Researcher: The target is an archaeal DUF2087 domain-containing protein, with this sequence: MSRLKGLWTILGDIDDPGEREELALVATAIQVHFPDGAVRERSVVEFMAIRFRWPASRTRRRLDALVSLGVLRCTRDLADNWTKVFQVVDRPHVPAAAAVELGA

The starting binder is an antibody Fv, with these heavy and light chains: VH: QVQLVQSGAEVKKPGSSVKVSCKASGGTFSSSSFSWVRQAPGQGLEYLGWIDAYRGTAKYNEKFKGRVTITADKSTSTAYMELSSLRSEDTAVYYCARRGGYYGGGGAMAYWGQGTMVTVSS VL: DVVMTQSPLSLPVTLGQPASISCRSSQSLEILGLPPILYWFQQRPGQSPRRLIYKTSNRASGVPDRFSGSGSGTDFTLKISRVEAEDVGVYYCMQDRFSNRTFGQGTKLEIK

Folding the sequences together gives this model.
């Protein structure tokens, strides 16, 4: 086996087109706008709300789904009131068109 | 060797309903999804909607909102599509299609049933 | 809804010659960070549709290697390197980016 299954293969296998697009949007937003490591749940929720008008509950559901798929790792920062912190597990190249569309 | 066998042809009057079945064999029914597509005589393909057989949740083409219901029965490995308030323009062959297996390439509409002719006439 | 426009709608081809079918979408089929999810189906006379290509360029199981798919953005192409008699039928593209999946109008391939 010459290649491991990557992020885009995982998301491309999602059956529901709407779910697939929302998951891709969140994962790509994290990679483009929070590239330096772990990102707090609050930061992702705020970004999606401002940029795309998502309710917080939608963003949280998609973050949890990305953790279940193995795209994100989630930890809790006990020293910061048990805040959820997410990190992209596999960081593939982000296409230039995607970076432009997200304003990076 | 996924196989999809659909119920037989139907002749219906305007204003009635039809329910087409799609029995699956081979593969895993409860971890898959099924789509419904129709084709009026001499015309192209038209998407109706799909169901996630695991969650039991369905989504529909807005054109058919309120008239189409898609369900699945895990115990019989059968998906169903019901179209109500039938009109003459609903005369078509109705197909079910199943997504590809998770390990076998995936994607939508990998396996197709033989089609069910539904004729709506007064 | 995303409109899928196929060209040509009728395609007479000499046996052994290449064929090319175009499919254009009214909106980009590229999801941020994902390759486009575009399908090609073949419907032979009197038969159910058959999936040829999934996710733009992947041949479905049992599809001969003379079939290939390509494209990006809004422009997609199905190519047959050498047309055979069994290739007669109607070819449809379908977009799978948006929840309301839509098909092109179909391209009827005939042998001249």
């Amino acid at each position: 086996m010459s290649r491991l299954k990557g992020l885009w293969t995982i998301l491309g296998d999602i059956d529901d087109p709407g779910e697939r697009e929302e998951l891709a949007l969140v994962a790509t937003a994290i990679q483009v706008h929070f590239p330096d490591g772990a990102v707090r749940e609050r930061s992702v929720v705020e970004f999606m709300a401002i940029r795309f008008r998502w309710p917080a509950s939608r963003t949280r559901r998609r973050l949890d789904a990305l953790v279940s798929l193995g795209v994100l790792r989630c930890t809790r920062d006990l020293a910061d009131n048990w805040t959820k912190v997410f990190q992209v597990v596999d960081r593939p190249h982000v296409p230039a068109a995607a970076a432009v569309e997200l304003g990076a | 060797q996924v196989q999809l066998v659909q119920s037989g042809a139907e002749v219906k009057k305007p204003g009635s309903s039809v329910k087409v079945s799609c029995k699956a064999s081979g593969g895993t029914f409860s971890s898959s999804s099924f789509s419904w597509v129709r084709q009026a005589p001499g015309q192209g393909l038209e998407y109706l909607g799909w169901i996630d057989a695991y969650r039991g949740t369905a989504k529909y083409n807005e054109k058919f909102k309120g008239r189409v219901t898609i369900t699945a029965d895990k115990s019989t490995s059968t998906a169903y599509m019901e179209l109500s308030s039938l009109r003459s323009e609903d005369t078509a062959v109705y197909y079910c299609a199943r997504r590809g297996g998770y390990y076998g390439g995936g994607g939508a509409m990998a396996y197709w049933g033989q089609g069910t002719m539904v004729t709506v006439s007064s | 809804d995303v409109v899928m426009t196929q060209s040509p709608l009728s395609l007479p081809v000499t046996l052994g010659q290449p064929a090319s079918i175009s499919c254009r979408s009214s909106q980009s089929l590229e999801i941020l960070g994902l390759p486009p999810i575009l399908y090609w189906f073949q419907q032979r006379p009197g038969q159910s549709p058959r999936r040829l290509i999934y996710k733009t360029s992947n041949r479905a199981s049992g599809v001969p290697d003379r079939f290939s798919g390509s494209g990006s953005g809004t422009d997609f192409t199905l190519k047959i390197s050498r047309v055979e008699a069994e290739d007669v039928g109607v070819y449809y593209c379908m977009q799978d980016r948006f929840s309301n999946r839509t098909f092109g109008q179909g391209t009827k391939l005939e042998i001249k």

Where do they meet?

Modeller: Mainly along target residues W8 to T28. Every structure and outcome here is a computer prediction, and none is measured. Numbering is sequential along each chain rather than by an antibody scheme; binder residues are marked heavy or light, and the rest are the target's.

Much of the site is acidic. Heavy R99 forms a salt bridge with D15, heavy K59 with D16, heavy R55 with E19, light K55 with D13 and light R97 with E21. Light D96 pairs with the basic R20. In CDR-L1, light L34 and light P35 lie against W8, and light L32 against L25 and T28.

Researcher: What happens with heavy R99V, light L34S and light S99L together?

Modeller: Predicted affinity falls steeply, so the start remains the baseline. Valine cannot reproduce the salt bridge from heavy R99 to D15, and the arginine also hydrogen-bonds to the D13 backbone. Serine offers W8 less nonpolar surface than light L34, while light S99 only grazes the target. The design has no reliable pose, and the blame cannot be divided.

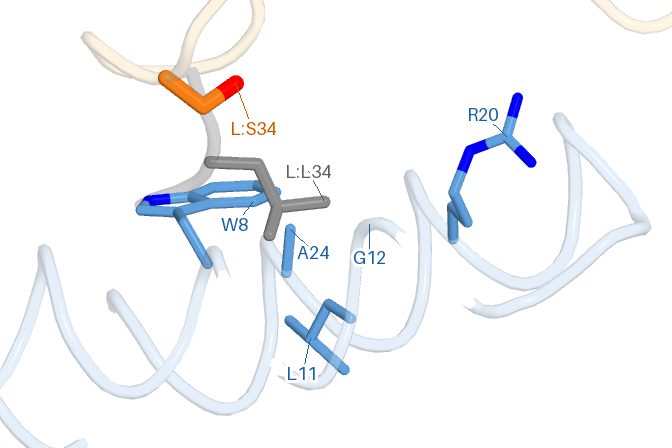
Light L34S near target W8, L11 and R20, with the old side chain gray, the new one orange and target residues blue. Dashes in these pictures mark polar contacts in a single prediction; a bond that most other predictions lack is treated as absent in the text.

Researcher: What about heavy R55Y?

Modeller: It is predicted to bind worse and is dropped. This CDR-H2 arginine pairs with E19, and tyrosine has no positive charge to offer. Losing that salt bridge is the likely cause, though the new complex is too uncertain to show it.

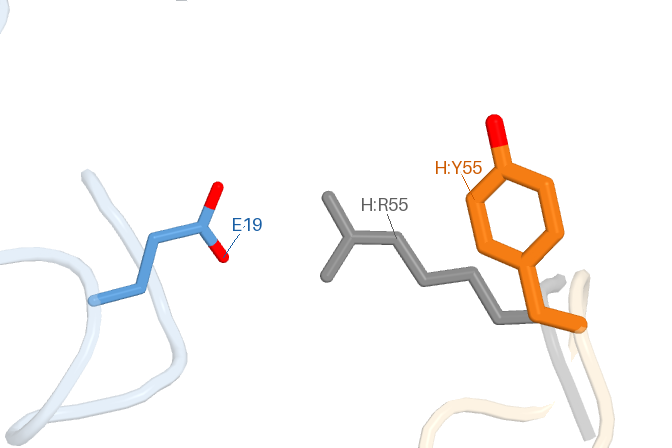
Heavy R55Y beside target E19, with the variant laid onto the earlier pose.

Researcher: And heavy R55A, light K55N and light F98I?

Modeller: That is a large predicted loss, and the baseline stands. The design removes the positive partners of both E19 and D13. Light K55 also hydrogen-bonds to the G12 backbone, whereas light F98 merely brushes P17 and E21. The missing charges plausibly matter most, but there is no dependable pose to check.

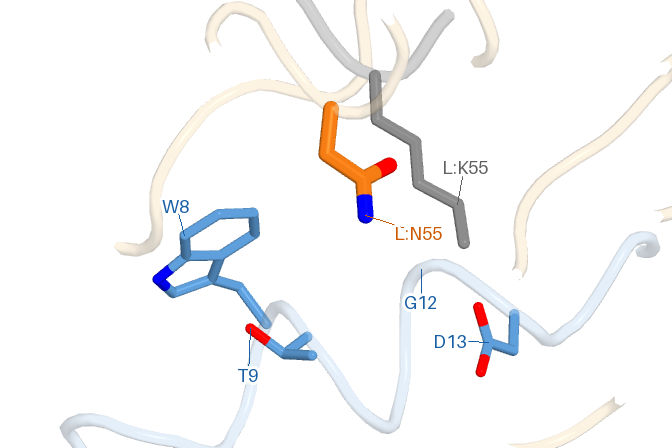
Light K55N near target W8, T9, G12 and D13.

Researcher: How does light I37M fare?

Modeller: The modelled interface improves, and this becomes the baseline. Both side chains rest against R20 from CDR-L1. With methionine, light R101 no longer sits close to R20, which might ease repulsion between the two positive charges, but the contacts at light 37 itself do not explain the gain.

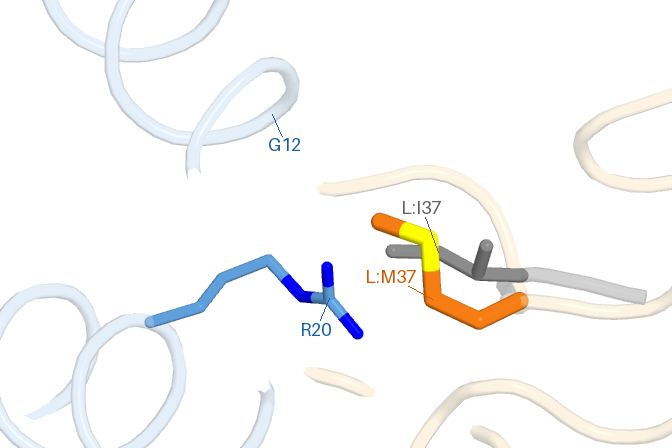
Light I37M beside target G12 and R20, with the old binder laid onto the new pose.

Researcher: What does light R97S do?

Modeller: Predicted binding is about the same, and the change is not kept. The salt bridge from CDR-L3 to E21 goes, and serine only skims P17 and R20. The pose also shifts, giving up some packing on D15 and P17 while the heavy chain reaches target A99, L102 and G103. Those additions may offset the losses.

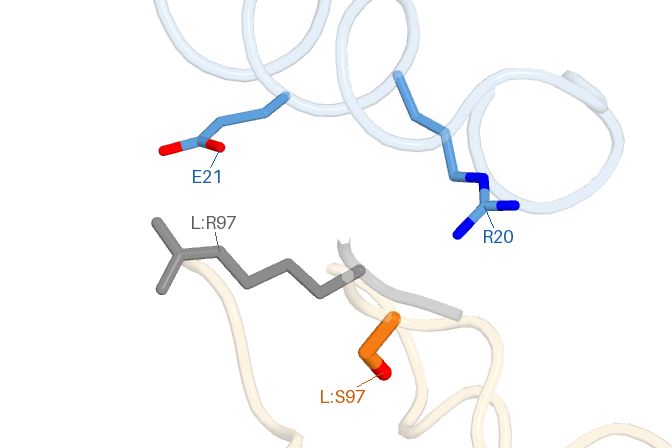
Light R97S with target R20 and E21.

Researcher: What of heavy T28I, heavy S33N and light R97Y?

Modeller: The set is computed to be strongly unfavorable and is discarded. In the baseline, heavy T28 touches E101, heavy S33 hydrogen-bonds to D15, and light R97 pairs with E21. Asparagine may crowd D15, and tyrosine cannot form the salt bridge, but without a trustworthy pose these remain guesses.

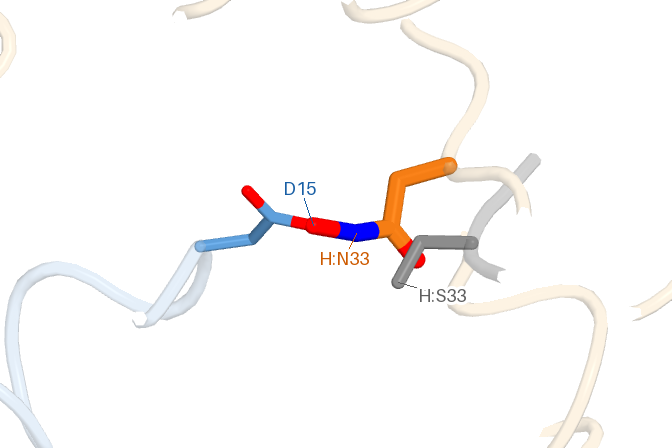
Heavy S33N beside target D15.

Researcher: And light R97P alone?

Modeller: Predicted affinity falls sharply, so arginine stays. No credible pose emerges. Serine gives up the same E21 salt bridge at no evident cost on this baseline, so charge alone is a poor explanation. Proline restricts the backbone and may distort CDR-L3, where the neighboring light D96 holds R20.

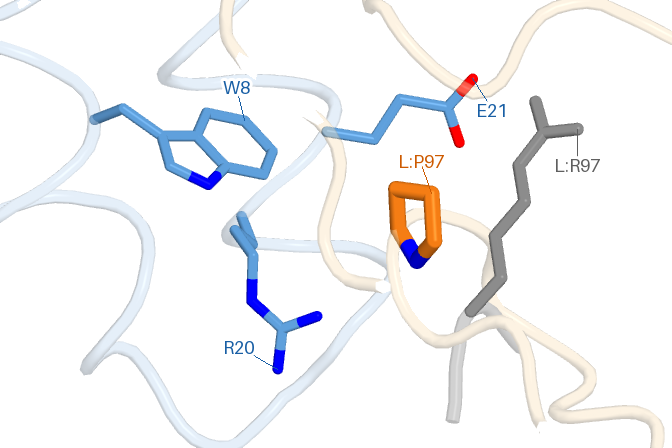
Light R97P near target W8, R20 and E21.

Researcher: What happens with heavy A108L?

Modeller: It gives a predicted gain and joins the baseline. This CDR-H3 alanine has no consistent contact with the target, whereas leucine reaches D15. Heavy S33 stops packing against that aspartate, but the longer side chain probably fills space beside it more effectively. Even a charged residue has surface for a nonpolar neighbor to cover.

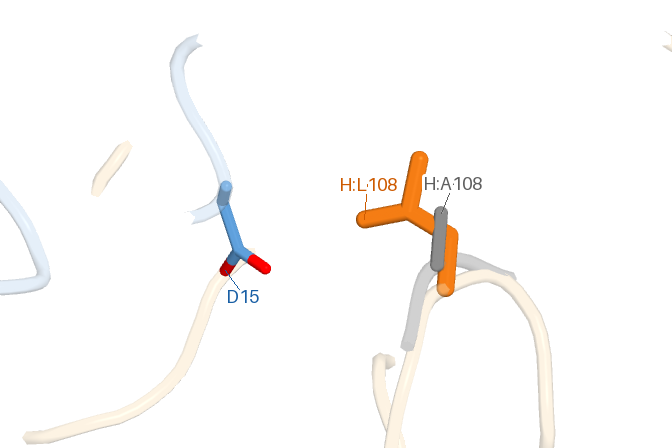
Heavy A108L beside target D15.

Researcher: How about light L32H?

Modeller: The prediction hardly moves, and leucine is retained. In this baseline it makes only glancing contact with W8, A24 and T28, while histidine settles against T28. The position seems to tolerate a more polar side chain.

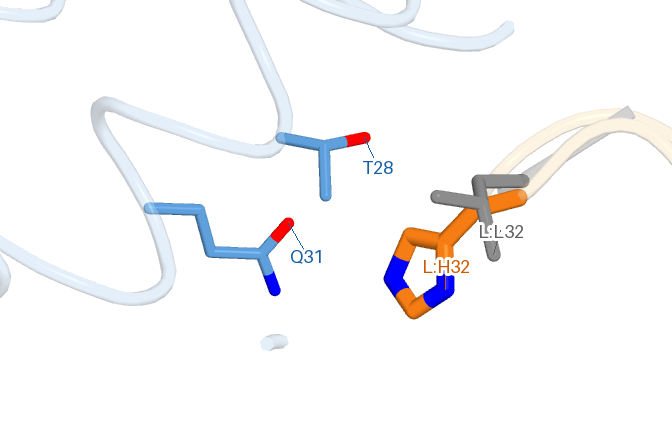
Light L32H with target T28 and Q31.

Researcher: What about heavy W50Y, heavy D52N and light L34H?

Modeller: The modelled interface deteriorates badly, and none is carried forward. Heavy W50 covers D15 and D16, but tyrosine covers only D15. Heavy D52 lies against G103 and hydrogen-bonds to the A104 backbone, while asparagine scarcely reaches either. Light L34 spans W8, L11 and R20, whereas histidine meets W8 and G12.

Elsewhere, heavy L108 loses D15, light M37 loses G12, and light R101 comes close to R20 again. Thinner packing across the site is a plausible cause, with no single change isolated.

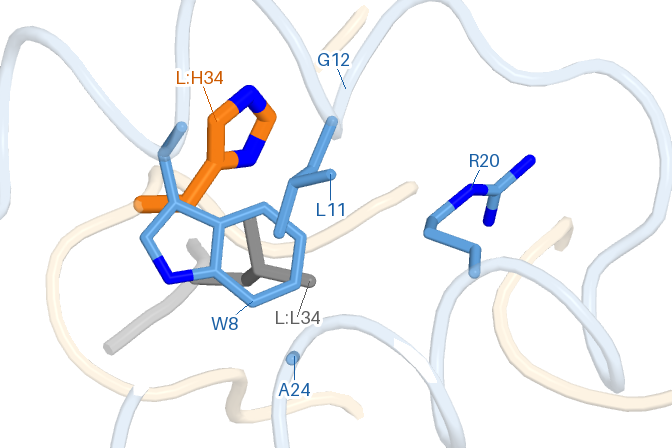
Light L34H among target W8, L11, G12 and R20.

Researcher: And heavy Y54P, heavy Y102L and light I31F?

Modeller: This design is predicted to bind better, and all three changes enter the baseline. Heavy Y54 and heavy Y102 lie against V100 and D13 respectively, and their replacements make no lasting contact. Light F31 keeps the isoleucine's contact with E21 and adds A24.

The pose shifts: light L32 gains L25, light L34 gains A24, light R97 now packs against E21, and heavy Y103 leaves V94. A closer fit between the light chain and that target helix may outweigh the lost heavy-chain contacts, but the credit belongs to the set.

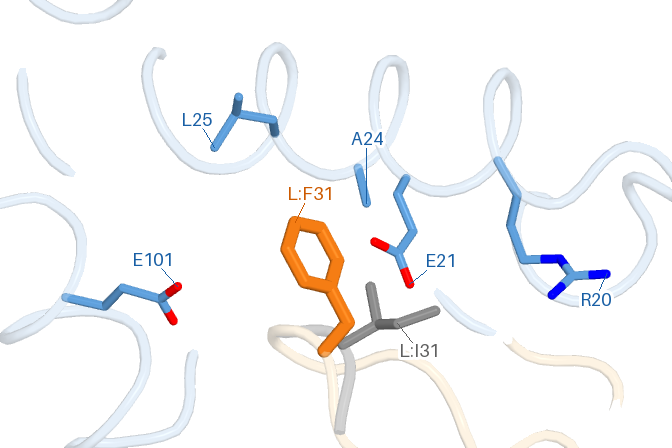
Light I31F near target R20, E21, A24 and L25.

Researcher: What does light R97S do on this baseline?

Modeller: Here it is a predicted loss, so arginine remains. Light R97 now both lies against E21 and pairs with its charge, while serine only brushes P17, R20 and E21. No new contacts appear elsewhere this time, which may be why a previously neutral change carries a cost.

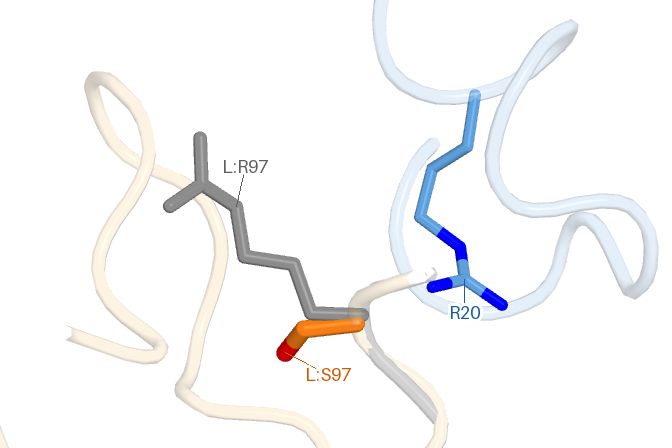
Light R97S near target R20, with the old binder laid onto the new pose.

Researcher: What about heavy G106A, light M37F and light R97S together?

Modeller: They are predicted to bind far worse and are set aside. Heavy G106 grazes D13, and alanine has no stable contact. Phenylalanine meets G12 and R20 as light M37 does, while serine again forfeits the E21 salt bridge. Heavy R99 also loses its hydrogen bond to the D13 backbone, and light L32 comes away from W8 and T28. The drop exceeds that of light R97S alone, suggesting that one or both of the other changes add to the damage.

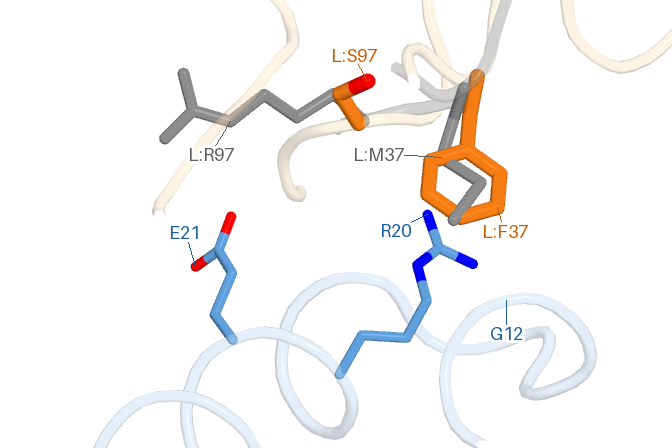
Light M37F and light R97S with target G12, R20 and E21.

Researcher: How does heavy L102R fare?

Modeller: It is computed to be roughly neutral, leaving the baseline as it is. Leucine makes no persistent contact, and arginine just reaches D13 without forming a salt bridge. Simply placing a positive charge near this acidic site appears insufficient.

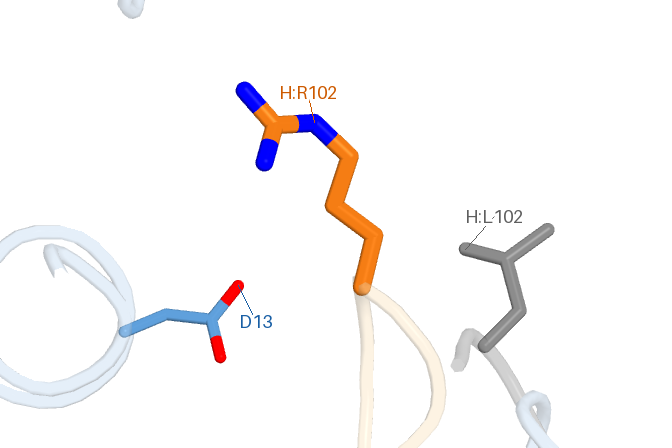
Heavy L102R near target D13, with the old binder laid onto the new pose.

Researcher: And light M37P?

Modeller: Predicted affinity holds about level, and methionine stays. Proline gives up G12 and keeps only faint contact with R20. Meanwhile light L34 picks up E21 and light S99 picks up P17, which may compensate.

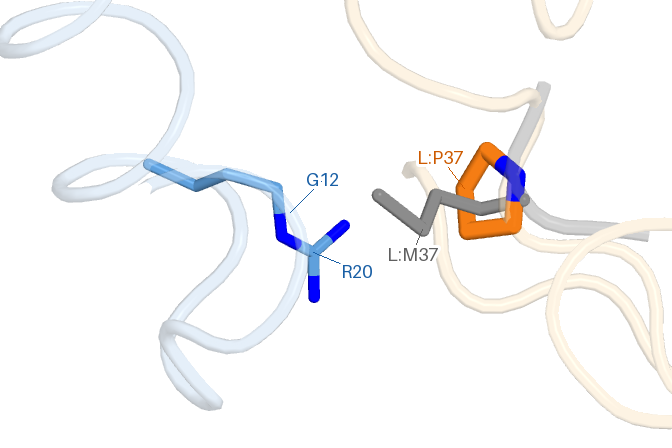
Light M37P with target G12 and R20.

Researcher: What about light M37Q?

Modeller: There is no clear predicted difference, so it is not adopted. Glutamine still lies against R20 and replaces methionine's packing on G12 with a hydrogen bond to its backbone, while light K55 gains packing on G12. Since proline and glutamine both match methionine, its earlier advantage over isoleucine is unlikely to come from hydrophobic contact alone.

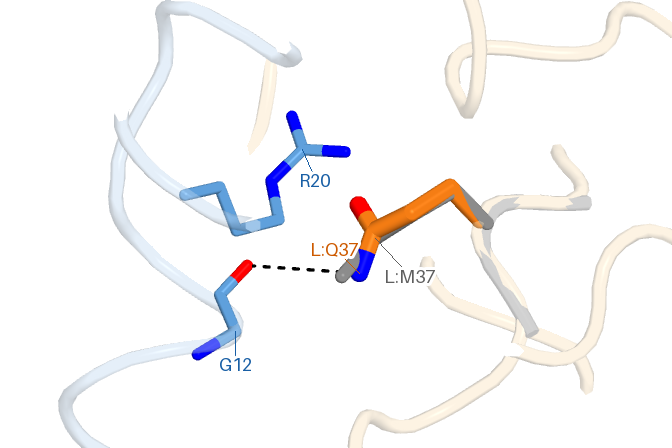
Light M37Q with target G12 and R20.

Researcher: Which design is best overall?

Modeller: The one carrying heavy Y54P, heavy Y102L, heavy A108L, light I31F and light I37M. It is predicted to bind far better than the start, with a confidently modelled interface. Its sequence is: VH: QVQLVQSGAEVKKPGSSVKVSCKASGGTFSSSSFSWVRQAPGQGLEYLGWIDAPRGTAKYNEKFKGRVTITADKSTSTAYMELSSLRSEDTAVYYCARRGGLYGGGGLMAYWGQGTMVTVSS VL: DVVMTQSPLSLPVTLGQPASISCRSSQSLEFLGLPPMLYWFQQRPGQSPRRLIYKTSNRASGVPDRFSGSGSGTDFTLKISRVEAEDVGVYYCMQDRFSNRTFGQGTKLEIK

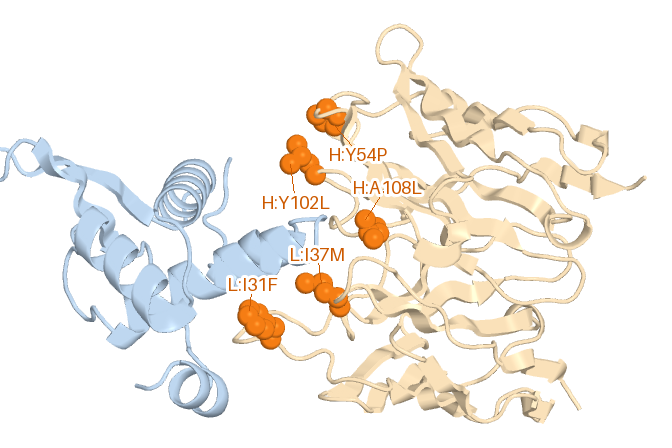
The whole final complex, with the target pale blue, the binder pale orange and side chains that differ from the start as orange spheres.

Researcher: What does this target want from a binder?

Modeller: The predictions favor charges with specific partners: heavy R99 for D15, heavy R55 for E19, heavy K59 for D16, light K55 for D13, light R97 for E21 and light D96 for R20. Single changes support heavy R55 and, in the final pose, light R97; the others rest on contacts or combined changes.

They also favor close packing around those pairs. At D15, that means leucine at heavy 108, alongside the broad ring of heavy W50 and the small hydrogen-bonding heavy S33. Over the helical surface around W8, A24 and L25, the best design uses nonpolar light F31, light L32 and light L34. There is latitude at light 37 for methionine, glutamine or proline, at heavy 102 for leucine or arginine, and, on an earlier baseline, at light 32 for histidine.

The predictions argue against removing the acidic residues' partners, putting proline at light 97, and combining changes that thin the packing around L11, D15, D16 and R20. A change that looks harmless in one pose needs checking again once the pose moves.